User: The target is the DndE family protein from Methanomethylophilus alvi: MIDTMSSKLKLSKVATQQVDALSKVLGLKRNIICRIALGMSVNLENPPNDEKDTSGQEFNQSTIVGVDEMILTALIANQYKCRIDPDKFFSTYVRLEIVRGLDLMYKIYMRINSPTEFMKEICKLA

The starting nanobody, numbered sequentially like the target, is: EVQLVESGGGLVQAGGSLRLSCVASGIVDSINNMAWYRQPPGNERDWVATIYRGDTDYADSVKGRFTVSRDNAKNTLYLQMNSLEPEDTATYYCWDFERNIWGQGTLVTVSS

In silico complex, binder last:
């Protein structure tokens, strides 16, 4: 694993607030919340919108992606219908997926407000 | 410390309208991510509507009849309820997800 800017991502301030709120209500660590968000977002048909704010919480690739870089690259490339730049894999592409996924999780939790029912709902989407 | 206070509930005949308000008091930057829930008598609290950064979403049972809005200058969330039905009878609560706080609720009773 490369310990450089390409092996780190920084969420937006909004996404940081979302992961913090979700971590609190679900009782899960922030990296776990981000991993769930990533899984939800890469399963969608279209790529996420751009997000230019990177002034929030920082994460390392090892805690989010682990050994799954190759399969995640393929899933993301499928959304974009093209190859993605491997130098930007974590810092950009995974970041945008997590930002979208956190937004989805946040909106779902706003409608449910129950950790148990939320997890059931998330499992349906997997 | 932030507190939420709902108001505007009351007794109304079926087909009528009410507008609920939820005022956030205390030191508050904004109320960006808010929801309305309701608890019918003897039942669990159900989701009604959400406002999230200008986007709105509604439970199917209230779509087209209820409208959520907010006024950040007054730190107030609104729920406009039209074409009320007896099944809308409940205590209505506002919820601030970011701060994870609830109001005390306002009772809406819809008579047939």
């Amino acid at each position: 694993m490369i310990d450089t800017m390409s092996s780190k991502l920084k969420l937006s301030k909004v996404a940081t607030q979302q992961v913090d709120a979700l971590s609190k209500v679900l009782g899960l660590k922030r990296n776990i919340i981000c991993r769930i968000a990533l899984g939800m977002s890469v399963n969608l048909e279209n790529p996420p919108n751009d997000e230019k704010d990177t002034s929030g919480q920082e994460f390392n690739q090892s805690t989010i992606v682990g050994v799954d870089e190759m399969i995640l690259t393929a899933l993301i490339a499928n959304q974009y219908k093209c190859r993605i730049d491997p130098d930007k894999f974590f810092s950009t592409y995974v970041r945008l997926e997590i930002v979208r996924g956190l937004d989805l999780m946040y909106k779902i939790y706003m409608r449910i407000n129950s950790p148990t029912e939320f997890m059931k709902e998330i499992c349906k989407l997997a | 410390e932030v507190q939420l206070v709902e108001s505007g509930g009351g007794l109304v005949q079926a087909g009528g309208s009410l507008r609920l308000s939820c005022v956030a008091s205390g030191i508050v930057d904004s109320i960006n991510n808010m929801a309305w829930y309701r608890q019918p008598p003897g039942n669990e609290r159900d989701w009604v509507a959400t406002i999230y950064r200008g986007d709105t979403d509604y439970a199917d049972s209230v779509k087209g009849r209820f409208t959520v809005s907010r006024d950040n200058a007054k730190n107030t969330l609104y729920l406009q309820m039209n074409s009320l039905e007896p099944e809308d009878t409940a205590t209505y609560y506002c919820w601030d997800f970011e701060r994870n706080i609830w109001g005390q609720g306002t009772l809406v009773t819809v008579s047939s």

Expert: All structures and outcomes here are computed predictions, untested by experiment.

User: What's the binding outcome of F97Y?

Expert: A large predicted reduction. The binder's Phe97, in CDR3, sits against the target's Ala21, Leu22, Val25, Tyr106, Tyr109 and Met110. With tyrosine, no reliable pose emerges, perhaps because this mostly nonpolar patch accommodates the added hydroxyl poorly.

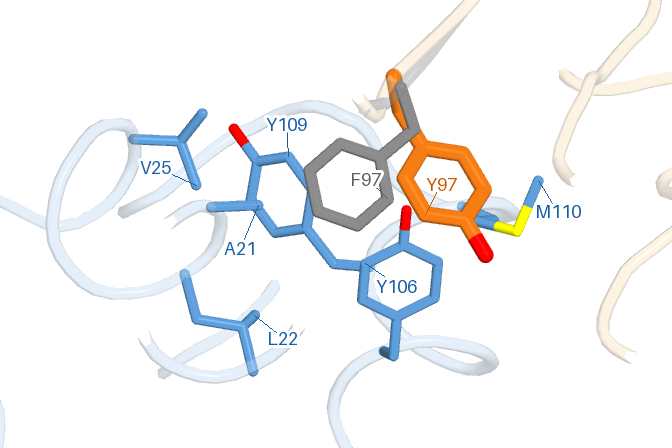
F97Y is overlaid on the earlier pose, with the old side chain gray, the new one orange, and target residues including Val25 and Tyr109 blue. These views use one predicted model apiece and draw its polar contacts as dashes; a bond that most other predictions lack is treated as absent in the text.

User: Gain, loss or no change from Y52K?

Expert: A large loss in predicted binding. The binder's Tyr52, in CDR2, hydrogen-bonds to target Gln18 and Asp103 and lies against Asp103, Tyr106, Lys107 and Met110. The lysine design cannot be placed confidently, possibly for want of the ring's broad surface.

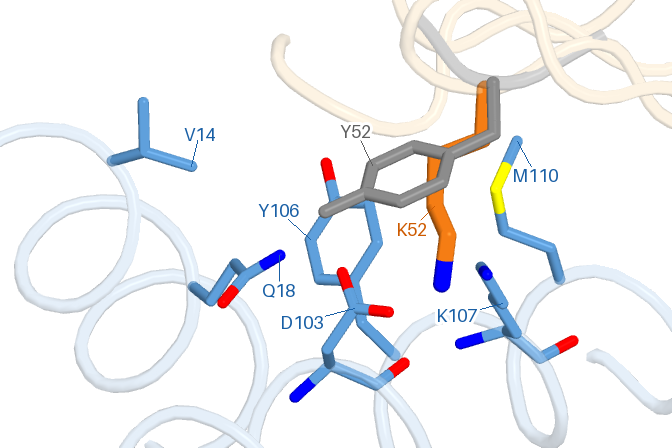
Y52K is overlaid on the earlier pose beside target Gln18, Asp103 and Lys107.

User: Is binding lower or higher after A35Y/Y52F/F97I?

Expert: Much lower, by prediction. Binder Ala35 only grazes target Met110, while the other two mutations replace well-packed rings. No dependable pose results, and this design alone cannot apportion the blame.

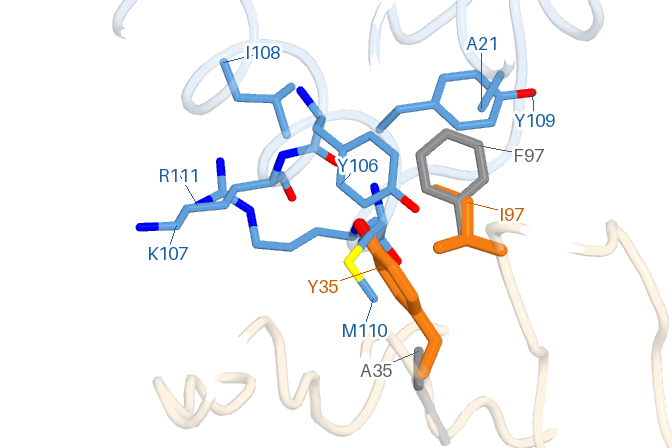
F97I and A35Y are overlaid on the earlier pose near target Tyr106, Tyr109 and Met110.

User: Would F97I alone be a step backward?

Expert: Yes, predicted binding worsens, though less than with all three mutations. The pose is again uncertain. Isoleucine is nonpolar but branches close to the backbone, so shape may matter in the patch that phenylalanine fills.

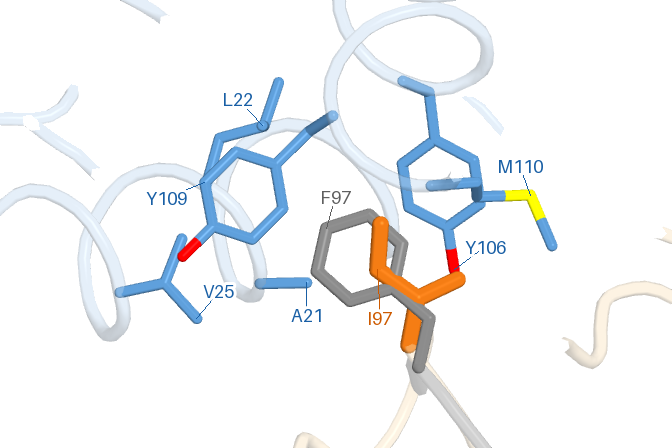
F97I is shown among target Ala21, Leu22, Val25 and Tyr109.

User: What does D57Y do to binding?

Expert: It reduces predicted binding. Binder Asp57, in CDR2, only brushes target Arg111, and the tyrosine design has no trustworthy pose. So faint a contact explains little, though a negative charge may be useful near that arginine.

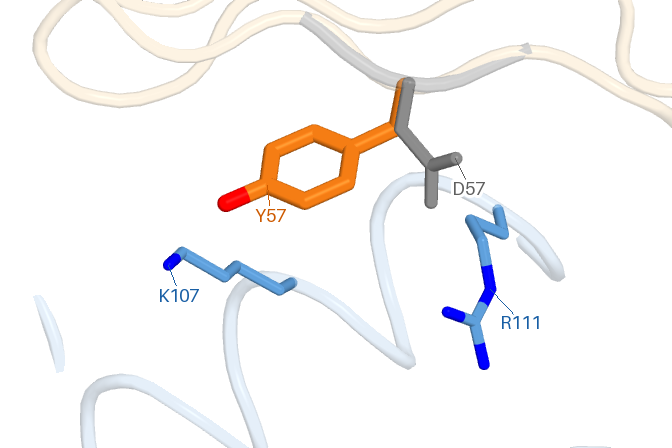
D57Y is overlaid on the earlier pose near target Lys107 and Arg111.

User: Gain, loss or no change from Y52M?

Expert: A large predicted loss, with no settled pose. Methionine is uncharged yet fares like lysine, suggesting that a flexible chain cannot replace a ring against target Tyr106, Lys107 and Met110.

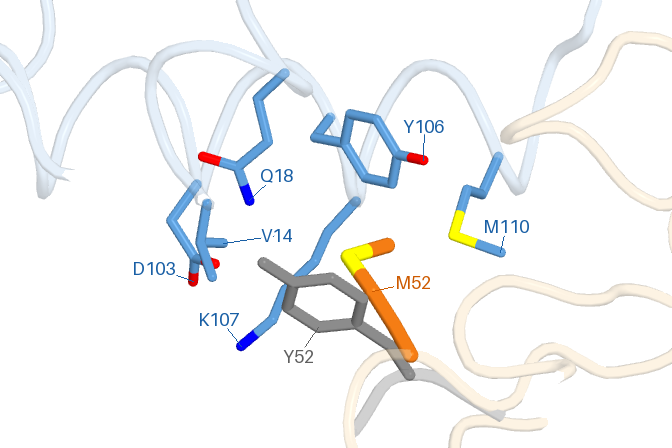
Y52M is overlaid on the earlier pose beside target Asp103, Tyr106 and Met110.

User: Is binding lower or higher after N33S?

Expert: Much higher, as modelled, and this replaces the starting sequence as the working design. In CDR1, binder Ser33 keeps asparagine's hydrogen bond and packing with target Tyr106 and also meets Met110, while binder Tyr52 loses its hydrogen bond to target Asp103. The smaller side chain may seat more easily against the helix, though these modest changes hardly explain so large a gain.

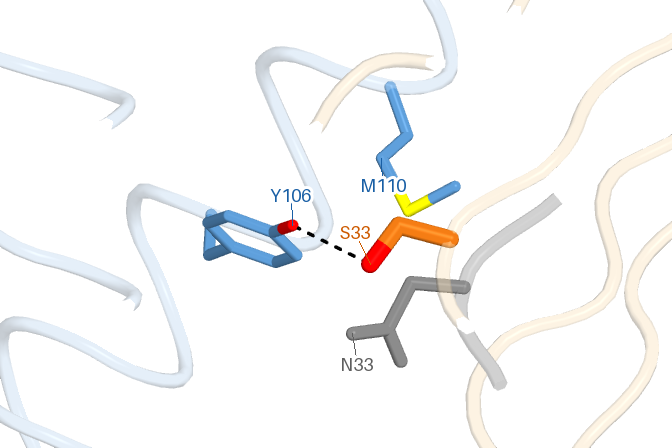
N33S is shown with target Tyr106 and Met110.

User: Would S33G/T50P/F97T be a step backward?

Expert: Yes, binding is expected to worsen. Binder Gly33 has no steady target contact, while Pro50 still touches target Met110. Binder Thr97 gains hydrogen bonds to target Tyr106 and Tyr109 but gives up Ala21, Leu22 and Val25. Elsewhere, a salt bridge to target Arg111 appears, and some packing on Lys107 and Asn113 goes. Lost packing may outweigh the polar gains, but no single mutation can be blamed.

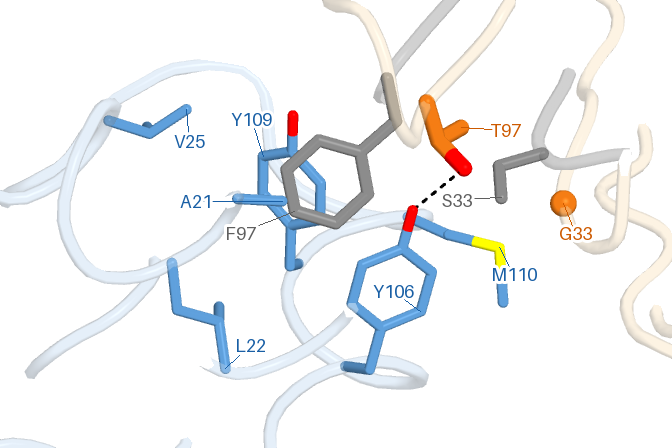
F97T and S33G are shown with target Tyr106, Tyr109 and Met110.

User: What's the binding outcome of D57N/F97G/R99V?

Expert: A large predicted reduction, without a credible pose. Binder Asp57 and Arg99 only skim target Arg111 and Lys24, respectively. Removing the binder's Phe97 ring is therefore a plausible cause, though it is not isolated here.

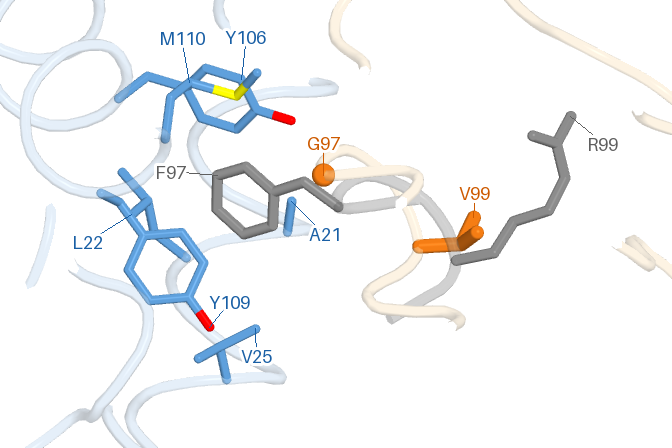
F97G and R99V are shown near target Ala21, Val25 and Tyr109.

User: Gain, loss or no change from F97P?

Expert: A predicted loss. Proline still contacts target Tyr106, Tyr109 and Met110 but seems too short to reach Ala21, Leu22 and Val25. Target Tyr106 gains a backbone hydrogen bond from binder Glu98 and loses packing from binder Ser33.

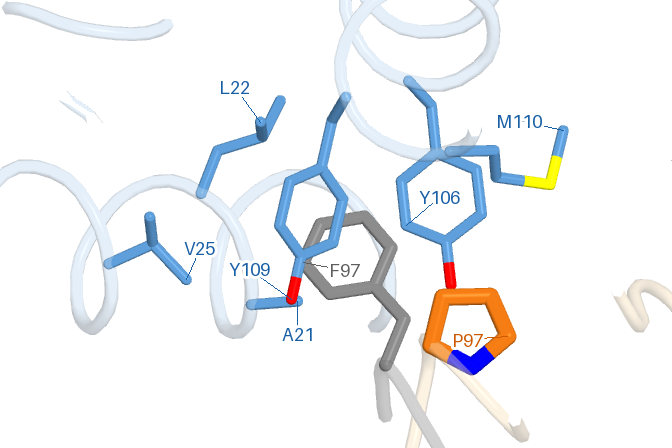
F97P is shown among target Leu22, Val25, Tyr106 and Met110.

User: Is binding lower or higher after T50F?

Expert: Higher, by prediction, so T50F joins N33S in the working design. Binder Thr50, in CDR2, touches only target Met110, whereas phenylalanine spans Lys107, Met110 and Arg111, whose long carbon chains probably suit a ring. Binder Asp55 now also rests on target Lys107, and binder Asp57 forms a salt bridge with target Arg111, though binder Ser33 leaves target Met110.

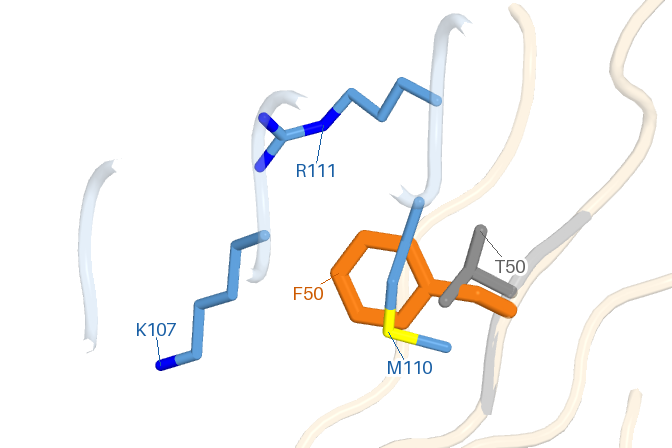
T50F is shown with target Lys107, Met110 and Arg111.

User: Would R53K be a step backward?

Expert: Yes, modelled binding worsens. Binder Arg53 leans on target Val14, while lysine instead forms a salt bridge with Asp103. Binder Tyr52 regains contact with that aspartate, and binder Ser33 regains target Met110 but loses its hydrogen bond to Tyr106. These contacts do not clearly explain the decline.

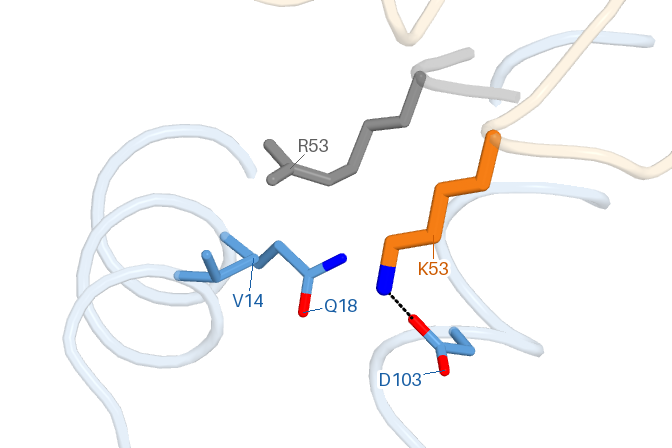
R53K is shown with target Val14, Gln18 and Asp103.

User: What's the binding outcome of Y52F/F97L/E98D?

Expert: A predicted improvement, and all three enter the working design. Binder Phe52 loses the hydrogen bond to target Gln18 but keeps the ring's packing and adds Asp103. Binder Leu97 holds target Val25, Tyr106, Tyr109 and Met110 while releasing Ala21 and Leu22. Binder Asp98 keeps glutamate's contact with target Gln17 and adds packing and a hydrogen bond with Tyr106.

Nearby, binder Arg53 forms a salt bridge with target Asp103, and binder Ser33 trades its hydrogen bond to target Tyr106 for contact with Met110. The credit belongs to the combination.

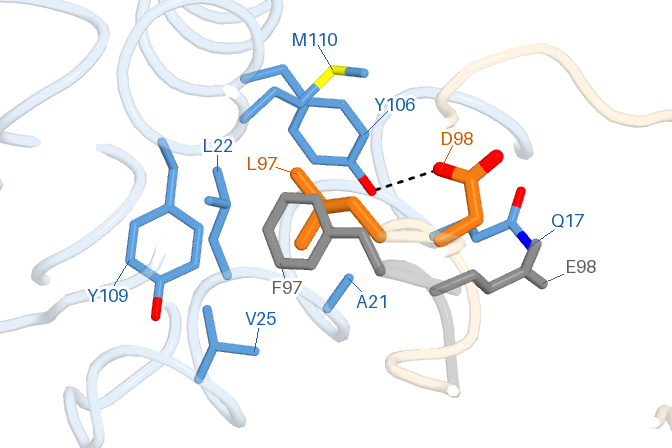
F97L and E98D are shown with target Gln17, Val25, Tyr106 and Tyr109.

User: Gain, loss or no change from I51L?

Expert: Essentially no predicted change, so the working design keeps Ile51. Both side chains scarcely reach target Met110, which probably leaves little for the swap to affect.

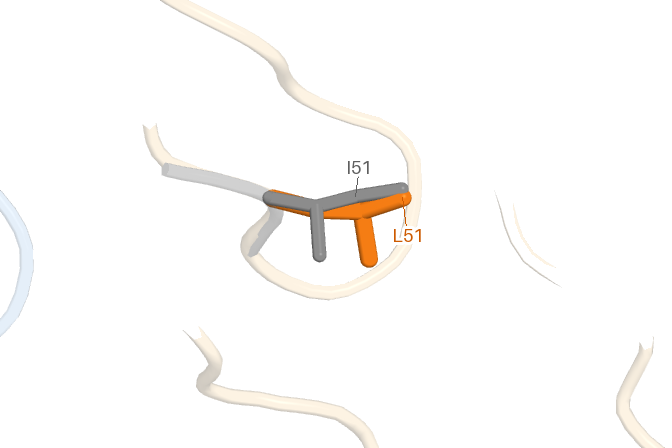
I51L is shown with no target residue close enough to draw.

User: Is binding lower or higher after D98E?

Expert: Lower, as computed. Glutamate still hydrogen-bonds to target Tyr106 but no longer packs against it or Gln17. This reversal isolates binder Asp98 and suggests that its shorter chain fits better in the working design.

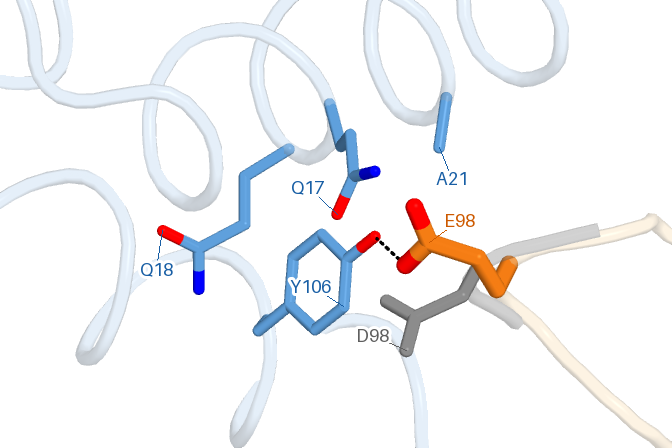
D98E is shown with target Gln17, Gln18, Ala21 and Tyr106.

User: Would D98F be a step backward?

Expert: Yes, predicted binding weakens. Phenylalanine touches target Gln17 but loses the packing and hydrogen bond with Tyr106, and binder Asp57 loses its salt bridge to target Arg111. Together with the glutamate result, this points to a need for a short polar side chain.

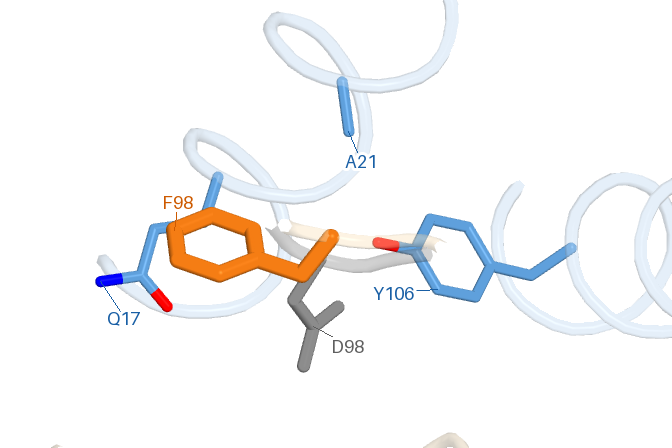
D98F is shown with target Gln17, Ala21 and Tyr106.

User: Which design comes out best overall?

Expert: The one carrying N33S/T50F/Y52F/F97L/E98D, which has a confidently modelled interface and is predicted to bind far better than the start.

Its sequence is: EVQLVESGGGLVQAGGSLRLSCVASGIVDSINSMAWYRQPPGNERDWVAFIFRGDTDYADSVKGRFTVSRDNAKNTLYLQMNSLEPEDTATYYCWDLDRNIWGQGTLVTVSS

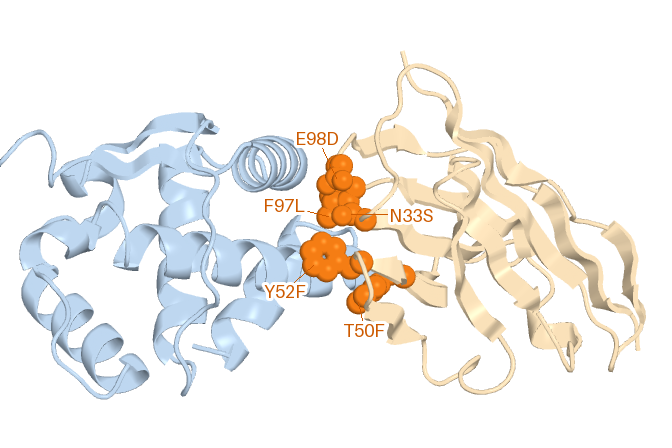
The whole final complex shows the target in pale blue and the binder in pale orange, with side chains that differ from the start as orange spheres.

User: What does this target want from a binder?

Expert: The predictions favor nonpolar packing along the target helix bearing Tyr106, Lys107, Tyr109, Met110 and Arg111. On the binder, that means a small serine at 33, aromatic rings at 50 and 52, and a well-shaped hydrophobic residue at 97, either phenylalanine or, alongside Phe52 and Asp98, leucine.

Around that core, they favor a short aspartate at 98 to hydrogen-bond with target Tyr106, and salt bridges from binder Arg53, Asp55 and Asp57 to target Asp103, Lys107 and Arg111, respectively. Binder Tyr37, Trp47, Trp95 and Trp102 cover the target from Tyr109 to Asn113, though no mutation tests them.

They disfavor flexible chains at binder position 52, tyrosine, isoleucine or proline at 97, lysine at 53, tyrosine at 57, and glutamate or phenylalanine at 98. An added hydrogen bond or salt bridge does not by itself ensure better predicted binding, especially when packing is lost.